# Mutating a minibinder against a glyoxalase

The target is a glyoxalase from an Actinomycetota bacterium.

Target sequence: MPKSVHHVNLSVPEDGARAEGDWLIAMLGYVEVEGGPDIQAMLEPMGRRVWWFEADDGSQVHLSPNPDHLVVSAAHTAIRLDDDLDPCIGRLEAGGFETRTLAFDGERHVFVTDPAGNLWELVGP

Starting binder: DEKELKRLLRKAARKGGAEKLSKKDQKRLKRLAKKHLGDKAKEILSFINVNKDRAAILYKDKKGKPKPKVVSIKD

Backbone model:
Amino acid sequence: MPKSVHHVNLSVPEDGARAEGDWLIAMLGYVEVEGGPDIQAMLEPMGRRVWWFEADDGSQVHLSPNPDHLVVSAAHTAIRLDDDLDPCIGRLEAGGFETRTLAFDGERHVFVTDPAGNLWELVGP
Amino acid sequence: DEKELKRLLRKAARKGGAEKLSKKDQKRLKRLAKKHLGDKAKEILSFINVNKDRAAILYKDKKGKPKPKVVSIKD
Repeated sequence: MPKSVHHVNLSVPEDGARAEGDWLIAMLGYVEVEGGPDIQAMLEPMGRRVWWFEADDGSQVHLSPNPDHLVVSAAHTAIRLDDDLDPCIGRLEAGGFETRTLAFDGERHVFVTDPAGNLWELVGP
Repeated sequence: DEKELKRLLRKAARKGGAEKLSKKDQKRLKRLAKKHLGDKAKEILSFINVNKDRAAILYKDKKGKPKPKVVSIKD
């Protein structure tokens, strides 16, 4: 029996991780976190770092800078925001990020494209 | 310039948003934010408070794409 999503990994342009990370923080409310000592030890010799962002429930978003970054239009990440949904929409629109809302079965499903071109679905009442 | 940007962002947070600042302070805030971002920003769109220690500058980059920049507003 699966429990919950541990993390999702998103592709970003080679130089796009900072802007994407700032979007996750500023718009969606993620907290940037460091990797543990083992992953840091593995990455440091390669000149790499983690790009990890954590939600309140401990689930994470990880970013992979990729010179060949491509967006698959059908693929998206969906997160539950509940009471934070309306404030989040407000921040997104103030930032120039257009939203599209579908409402059914007592919930709103809000779609938005992030700075890397990745699609997000924000769910709440 | 960095001190003044941080001070105005903290003031905006206390007032409940940058739109609540005087028109003089809003213009000054946009000018300082554009200077902070340099060549990255074509246009400053707005500002949000993230928490007591951080704000975000919302801007359009040179390609016209919207982006945020998280900045420290700690004293």

All structures and binding changes here are computational predictions, not measurements.

## V70->I

For V70->I, the predicted binding verdict is favorable. Binder V70, on strand 3, makes a backbone hydrogen bond to target D22 and rests against helical D22 and I25. Isoleucine keeps all of this, and its extra carbon probably fills the space a little more fully. Elsewhere, binder K67 reaches target P115 while binder L58 loses target A94, so the gain may not be purely local. This mutant becomes the reference.

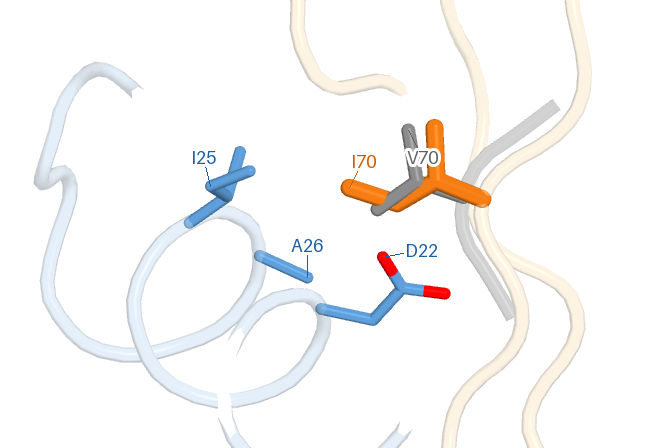
V70->I beside target D22, I25 and A26, with the old side chain gray, the new one orange and target residues blue. Throughout, dashed lines are the polar contacts of just the one model drawn; the text counts only contacts that most of the models share.

## A56->H

The predicted affinity of A56->H comes out far behind the reference. Binder A56, on strand 2, only grazes target A26, and with histidine there the complex cannot be placed with confidence. A light contact need not mean spare room: the alanine may lie too close to the helix for a ring to fit. We keep A56.

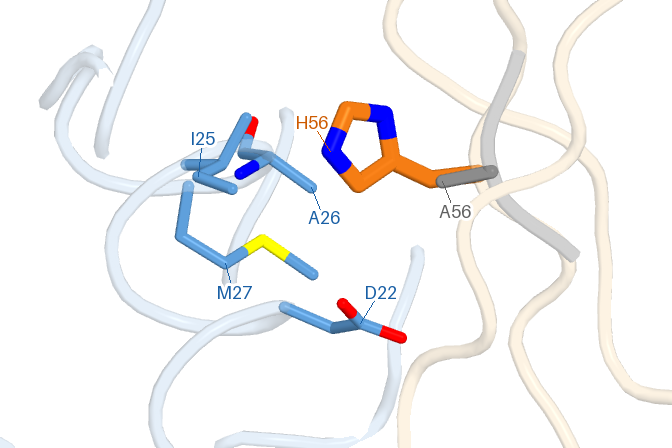
A56->H laid onto the earlier pose, with target D22, I25, A26 and M27.

## R54->W

With R54->W, the binder is expected to grip much more loosely than the reference. Binder R54, also on strand 2, just brushes target I25. Tryptophan might seem a good partner for that hydrophobic residue, but no reliable complex emerges. Perhaps the rigid indole cannot move aside as arginine can, or the charge matters; such a faint contact tells us little.

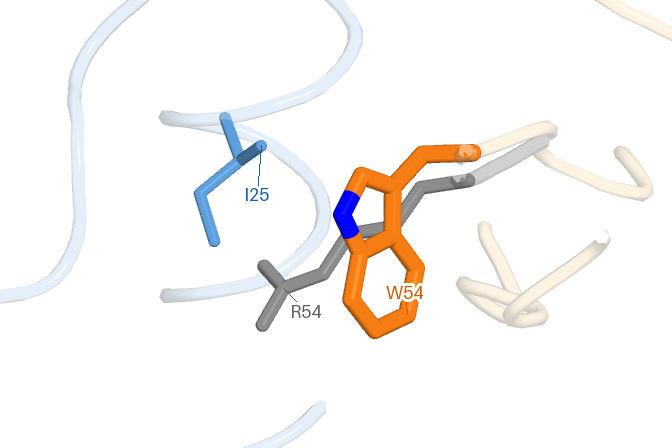
R54->W laid onto the earlier pose, with target I25.

## P66->K

The P66->K mutant is predicted to bind far more weakly than the reference. Binder P66, on strand 3, sits against target loop residues G96 and F97, and the lysine mutant has no trustworthy binding mode. Proline offers a compact nonpolar ring and restrains the backbone. Lysine gives up both, which plausibly unsettles this end of the strand.

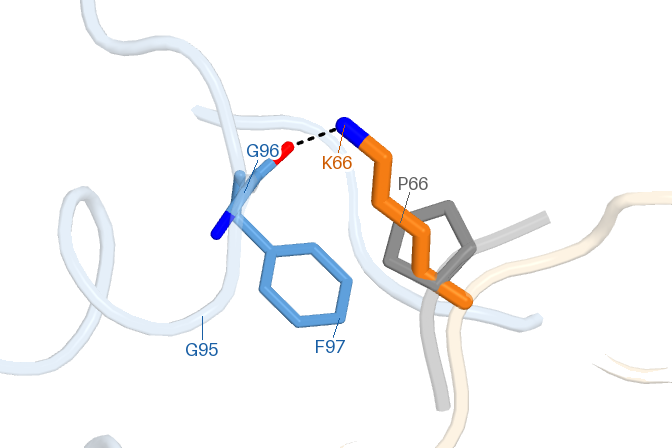
P66->K with target G95, G96 and F97.

## P66->V

Once P66->V is made, the modelled interaction is badly undermined. Valine is small and nonpolar, seemingly suited to target G96 and F97, yet again the binder finds no convincing position. Lysine's charge therefore cannot be the whole story, and I suspect proline's shape or backbone restraint is what counts.

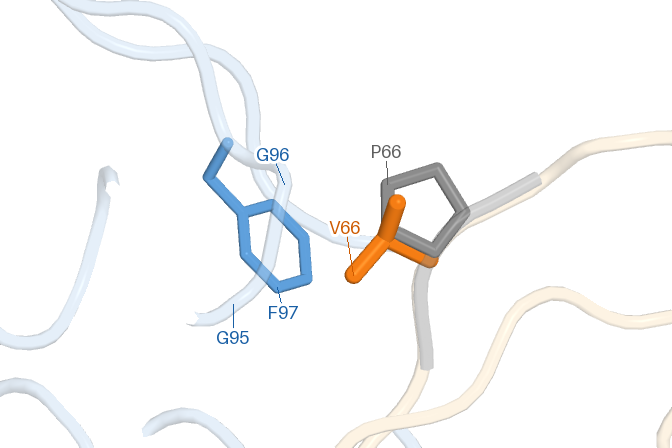
P66->V laid onto the earlier pose, with target G95, G96 and F97.

## L45->H

Under L45->H, binding is predicted to be strongly disfavored. Binder L45, on strand 1, skims target A94, G95 and G96, where a helix runs into a loop. Histidine makes a hydrogen bond to the A94 backbone, and binder I70 picks up target A26. These gains do not explain the result. Possibly the polar ring sheds water at a cost that one hydrogen bond cannot repay.

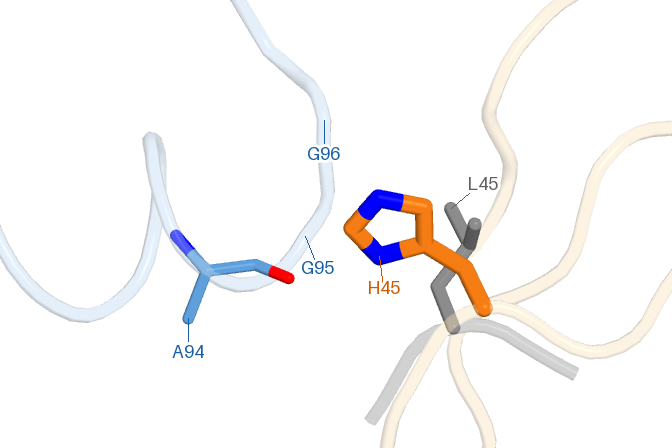
L45->H with target A94, G95 and G96.

## I70->N

Looking at I70->N, the computed verdict is heavily unfavorable. Binder I70 lies against target D22 and I25, and the asparagine mutant yields no dependable complex. Asparagine could in principle make the same backbone hydrogen bond to D22, so the side chain is the likely problem: an amide is a poor partner for the hydrocarbon of I25.

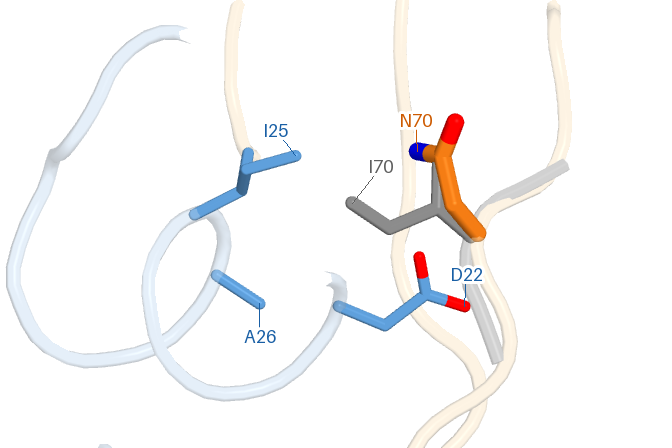
I70->N laid onto the earlier pose, with target D22, I25 and A26.

## L58->F

Set against the reference, L58->F comes out far ahead in predicted affinity. Binder L58, on strand 2, touches target M27 and G95. Phenylalanine keeps both and extends to A26 and F97, while binder P68 gains target A19. The broad ring appears to bridge the helical and loop parts of a nonpolar patch, with methionine and an aromatic residue as natural partners. This mutant, carrying I70 and F58, is the new reference.

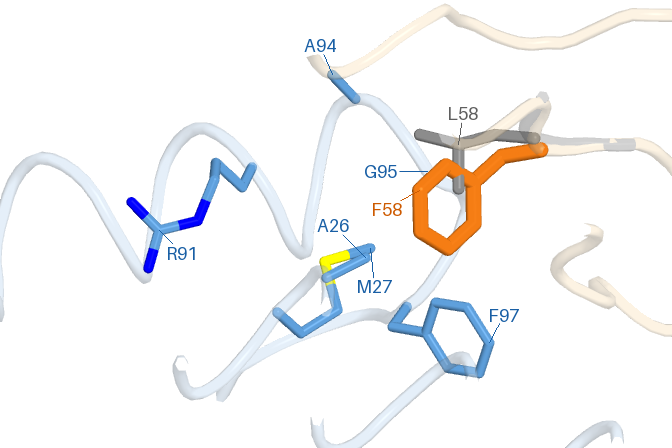
L58->F with target A26, M27, R91, A94, G95 and F97.

## K69->R

Once K69->R is made, the binder is predicted to hold on more loosely than the reference. Binder K69, on strand 3, makes only glancing contact with target D22. Arginine keeps the positive charge but engages the aspartate no better, and binder F58 loses target A26. That small rearrangement may account for the decline, so K69 stays.

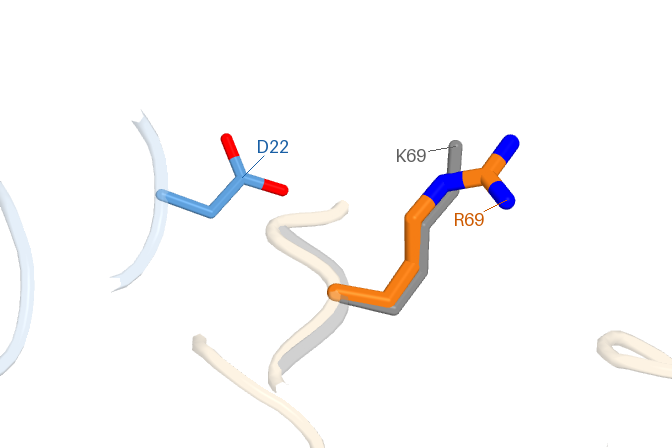
K69->R with target D22.

## P68->I

The P68->I mutant is likely, by the calculation, to be a much weaker binder. Binder P68, on strand 3, nestles against target A19, D22 and W23, and with isoleucine the docking becomes uncertain. Proline rings often fit well against tryptophan, and a branched side chain may reproduce neither that fit nor the local backbone shape.

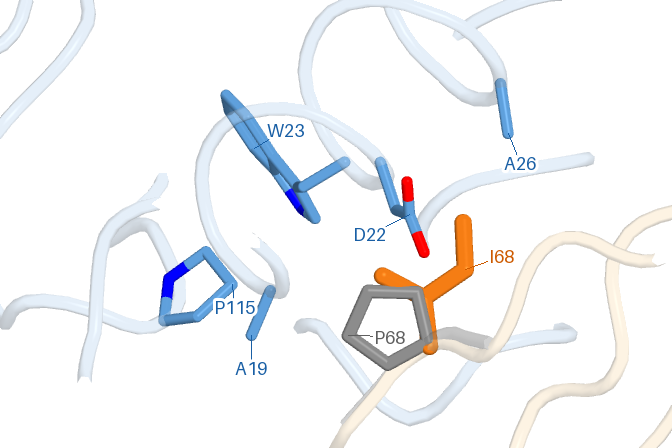
P68->I laid onto the earlier pose, with target A19, D22, W23, A26 and P115.

## K67->Q

With K67->Q, the predicted interaction is strengthened. Binder K67, between the two prolines of strand 3, leans on target loop residue P115, whereas glutamine only brushes A19, F97 and P115. The gains appear elsewhere: binder P68 now reaches P115, and binder S46 adds a hydrogen bond to the backbone of target G95. A shorter, neutral side chain may let its neighbors settle in. Q67 joins I70 and F58 in the reference.

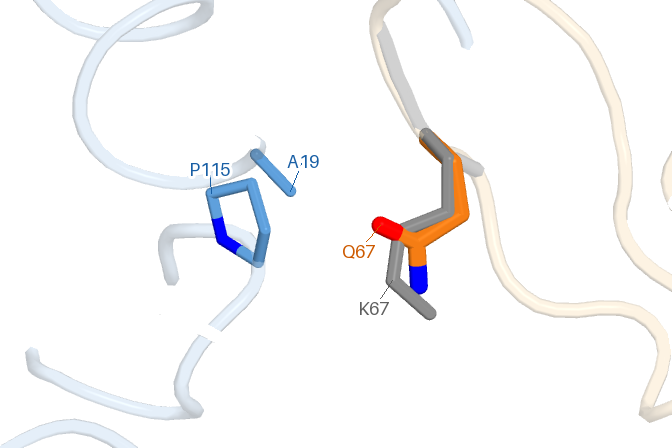
K67->Q with target A19 and P115.

## S46->D

Under S46->D, the modelled interaction is sharply disfavored. Binder S46, on strand 1, touches target A94 and hydrogen bonds to the backbone of both A94 and G95. The aspartate mutant has no credible docked structure. The end of a helix exposes carbonyl oxygens, to which a serine hydroxyl can donate a hydrogen bond; a carboxylate would probably be repelled.

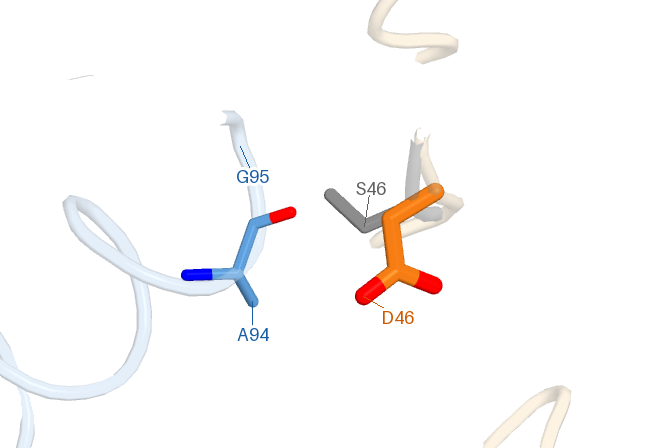
S46->D with target A94 and G95.

## F58->R

For F58->R, the predicted verdict is strongly unfavorable. Binder F58 spans target A26, M27, G95 and F97, and with arginine no well-defined complex is found. This would presumably bury a charge in a patch that offers it no partner. Taken with leucine and phenylalanine, the result suggests that size helps here when it is nonpolar.

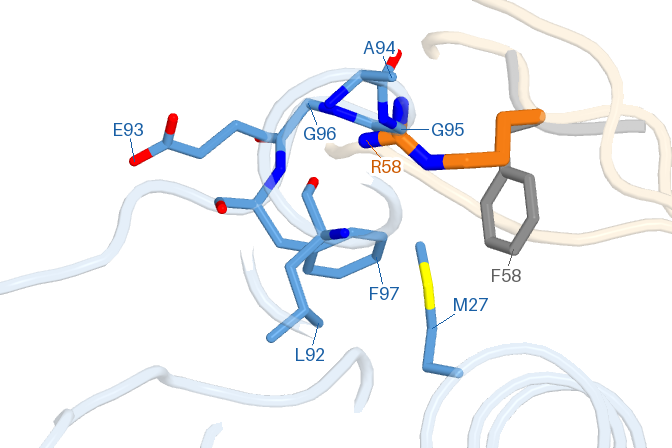
F58->R laid onto the earlier pose, with target M27 and the stretch from L92 to F97.

## P66->I

The computed affinity of P66->I falls far behind the reference. Isoleucine keeps proline's contacts with target G96 and F97, but strand 1 shifts. Binder I48 gains target A94, while binder L45 loses G95 and binder S46 loses both its packing against A94 and its hydrogen bond to G95. As with lysine and valine, I infer that proline helps set the binder's geometry, beyond simply covering the loop.

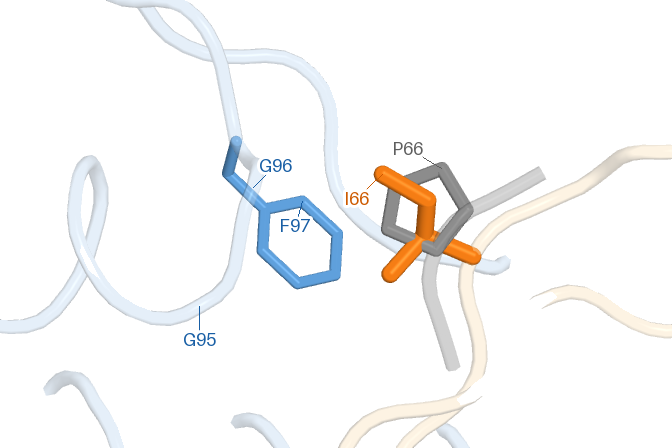
P66->I with target G95, G96 and F97.

## V50->Y

With V50->Y, we expect a much looser grip than the reference has. Binder V50, on strand 1, contacts both I25 and A26 on the target helix, but tyrosine retains only I25. The long ring probably cannot tuck in where valine does, so a larger side chain ends up with fewer partners.

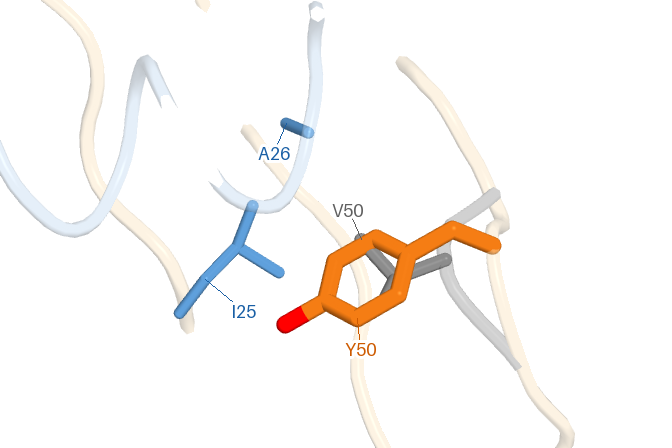
V50->Y with target I25 and A26.

## I70->H

The I70->H mutant is predicted to be far weaker than the reference. Where binder I70 fits against target D22 and I25, histidine leaves the binding mode unresolved. Any attraction to the aspartate seems insufficient. Together with valine and asparagine, this points to a preference for a branched aliphatic side chain.

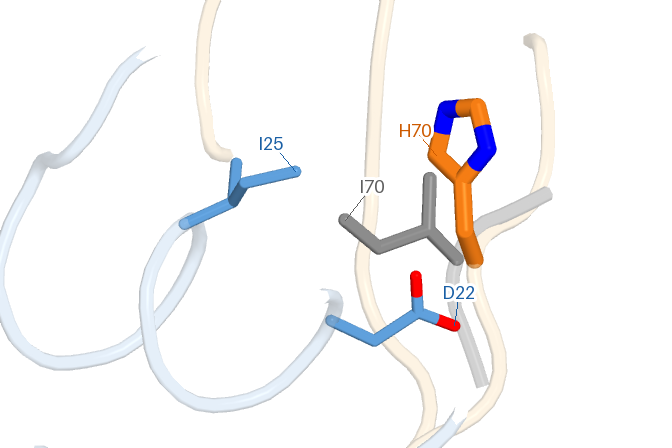
I70->H laid onto the earlier pose, with target D22 and I25.

## L45->M

Once L45->M is made, the predicted interaction is preserved at about the reference level. Binder L45 now rests on target G95, and methionine does the same, suggesting that either nonpolar chain serves where histidine does not. Binder S46 loses its hydrogen bond to G95 at no evident cost, so that bond alone probably explains little of the outcomes of K67->Q or P66->I. The reference keeps L45.

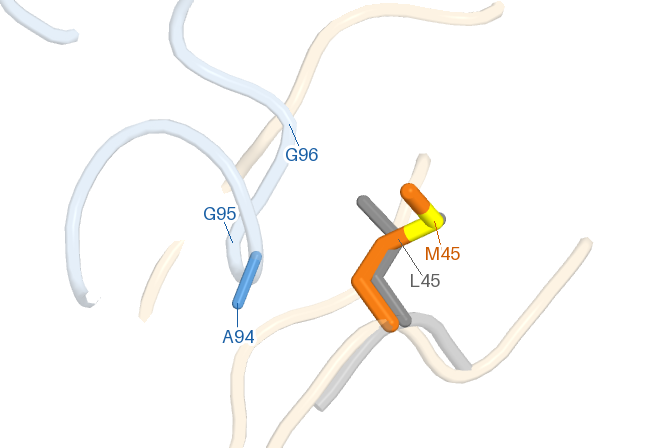
L45->M with target A94, G95 and G96.

## The resulting design

The best design carries V70->I, L58->F and K67->Q. It is predicted to bind far better than the starting binder, with a confidently modelled interface, and L58->F is the largest step.

Final binder: DEKELKRLLRKAARKGGAEKLSKKDQKRLKRLAKKHLGDKAKEILSFINVNKDRAAIFYKDKKGKPQPKIVSIKD

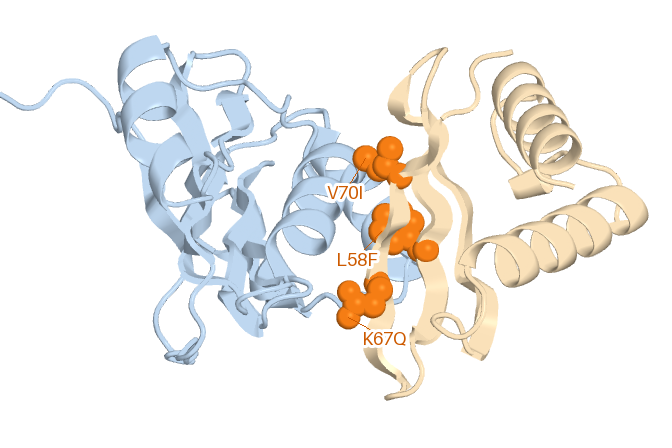
The whole final complex, with the target pale blue, the binder pale orange and the side chains that differ from the start as orange spheres.

## What this target wants

The predictions favor a closely fitted, mostly nonpolar binder face. At its center they favor an aromatic ring, F58, spanning target A26, M27, G95 and F97. Along the target helix they favor branched aliphatic residues: V50 against I25 and A26, and I70 against D22 and I25, with its backbone hydrogen bonded to D22. Binder I48 contacts target M27 and R91, though no mutant tests it.

On strand 3, the models prefer P66 against target G96 and F97, and P68 against A19, D22, W23 and P115, with glutamine rather than lysine between them. Near target A94 and G95, they favor the small hydrogen-bonding S46, with leucine or methionine at binder position 45.

The predictions argue against replacing either proline, putting a charge at binder position 46 or 58, or using polar side chains at 45 or 70. They also disfavor the rings tried at 50, 54 and 56, and arginine at 69. A lightly touching residue is not necessarily an opening for something larger, and an added hydrogen bond does not guarantee better predicted binding.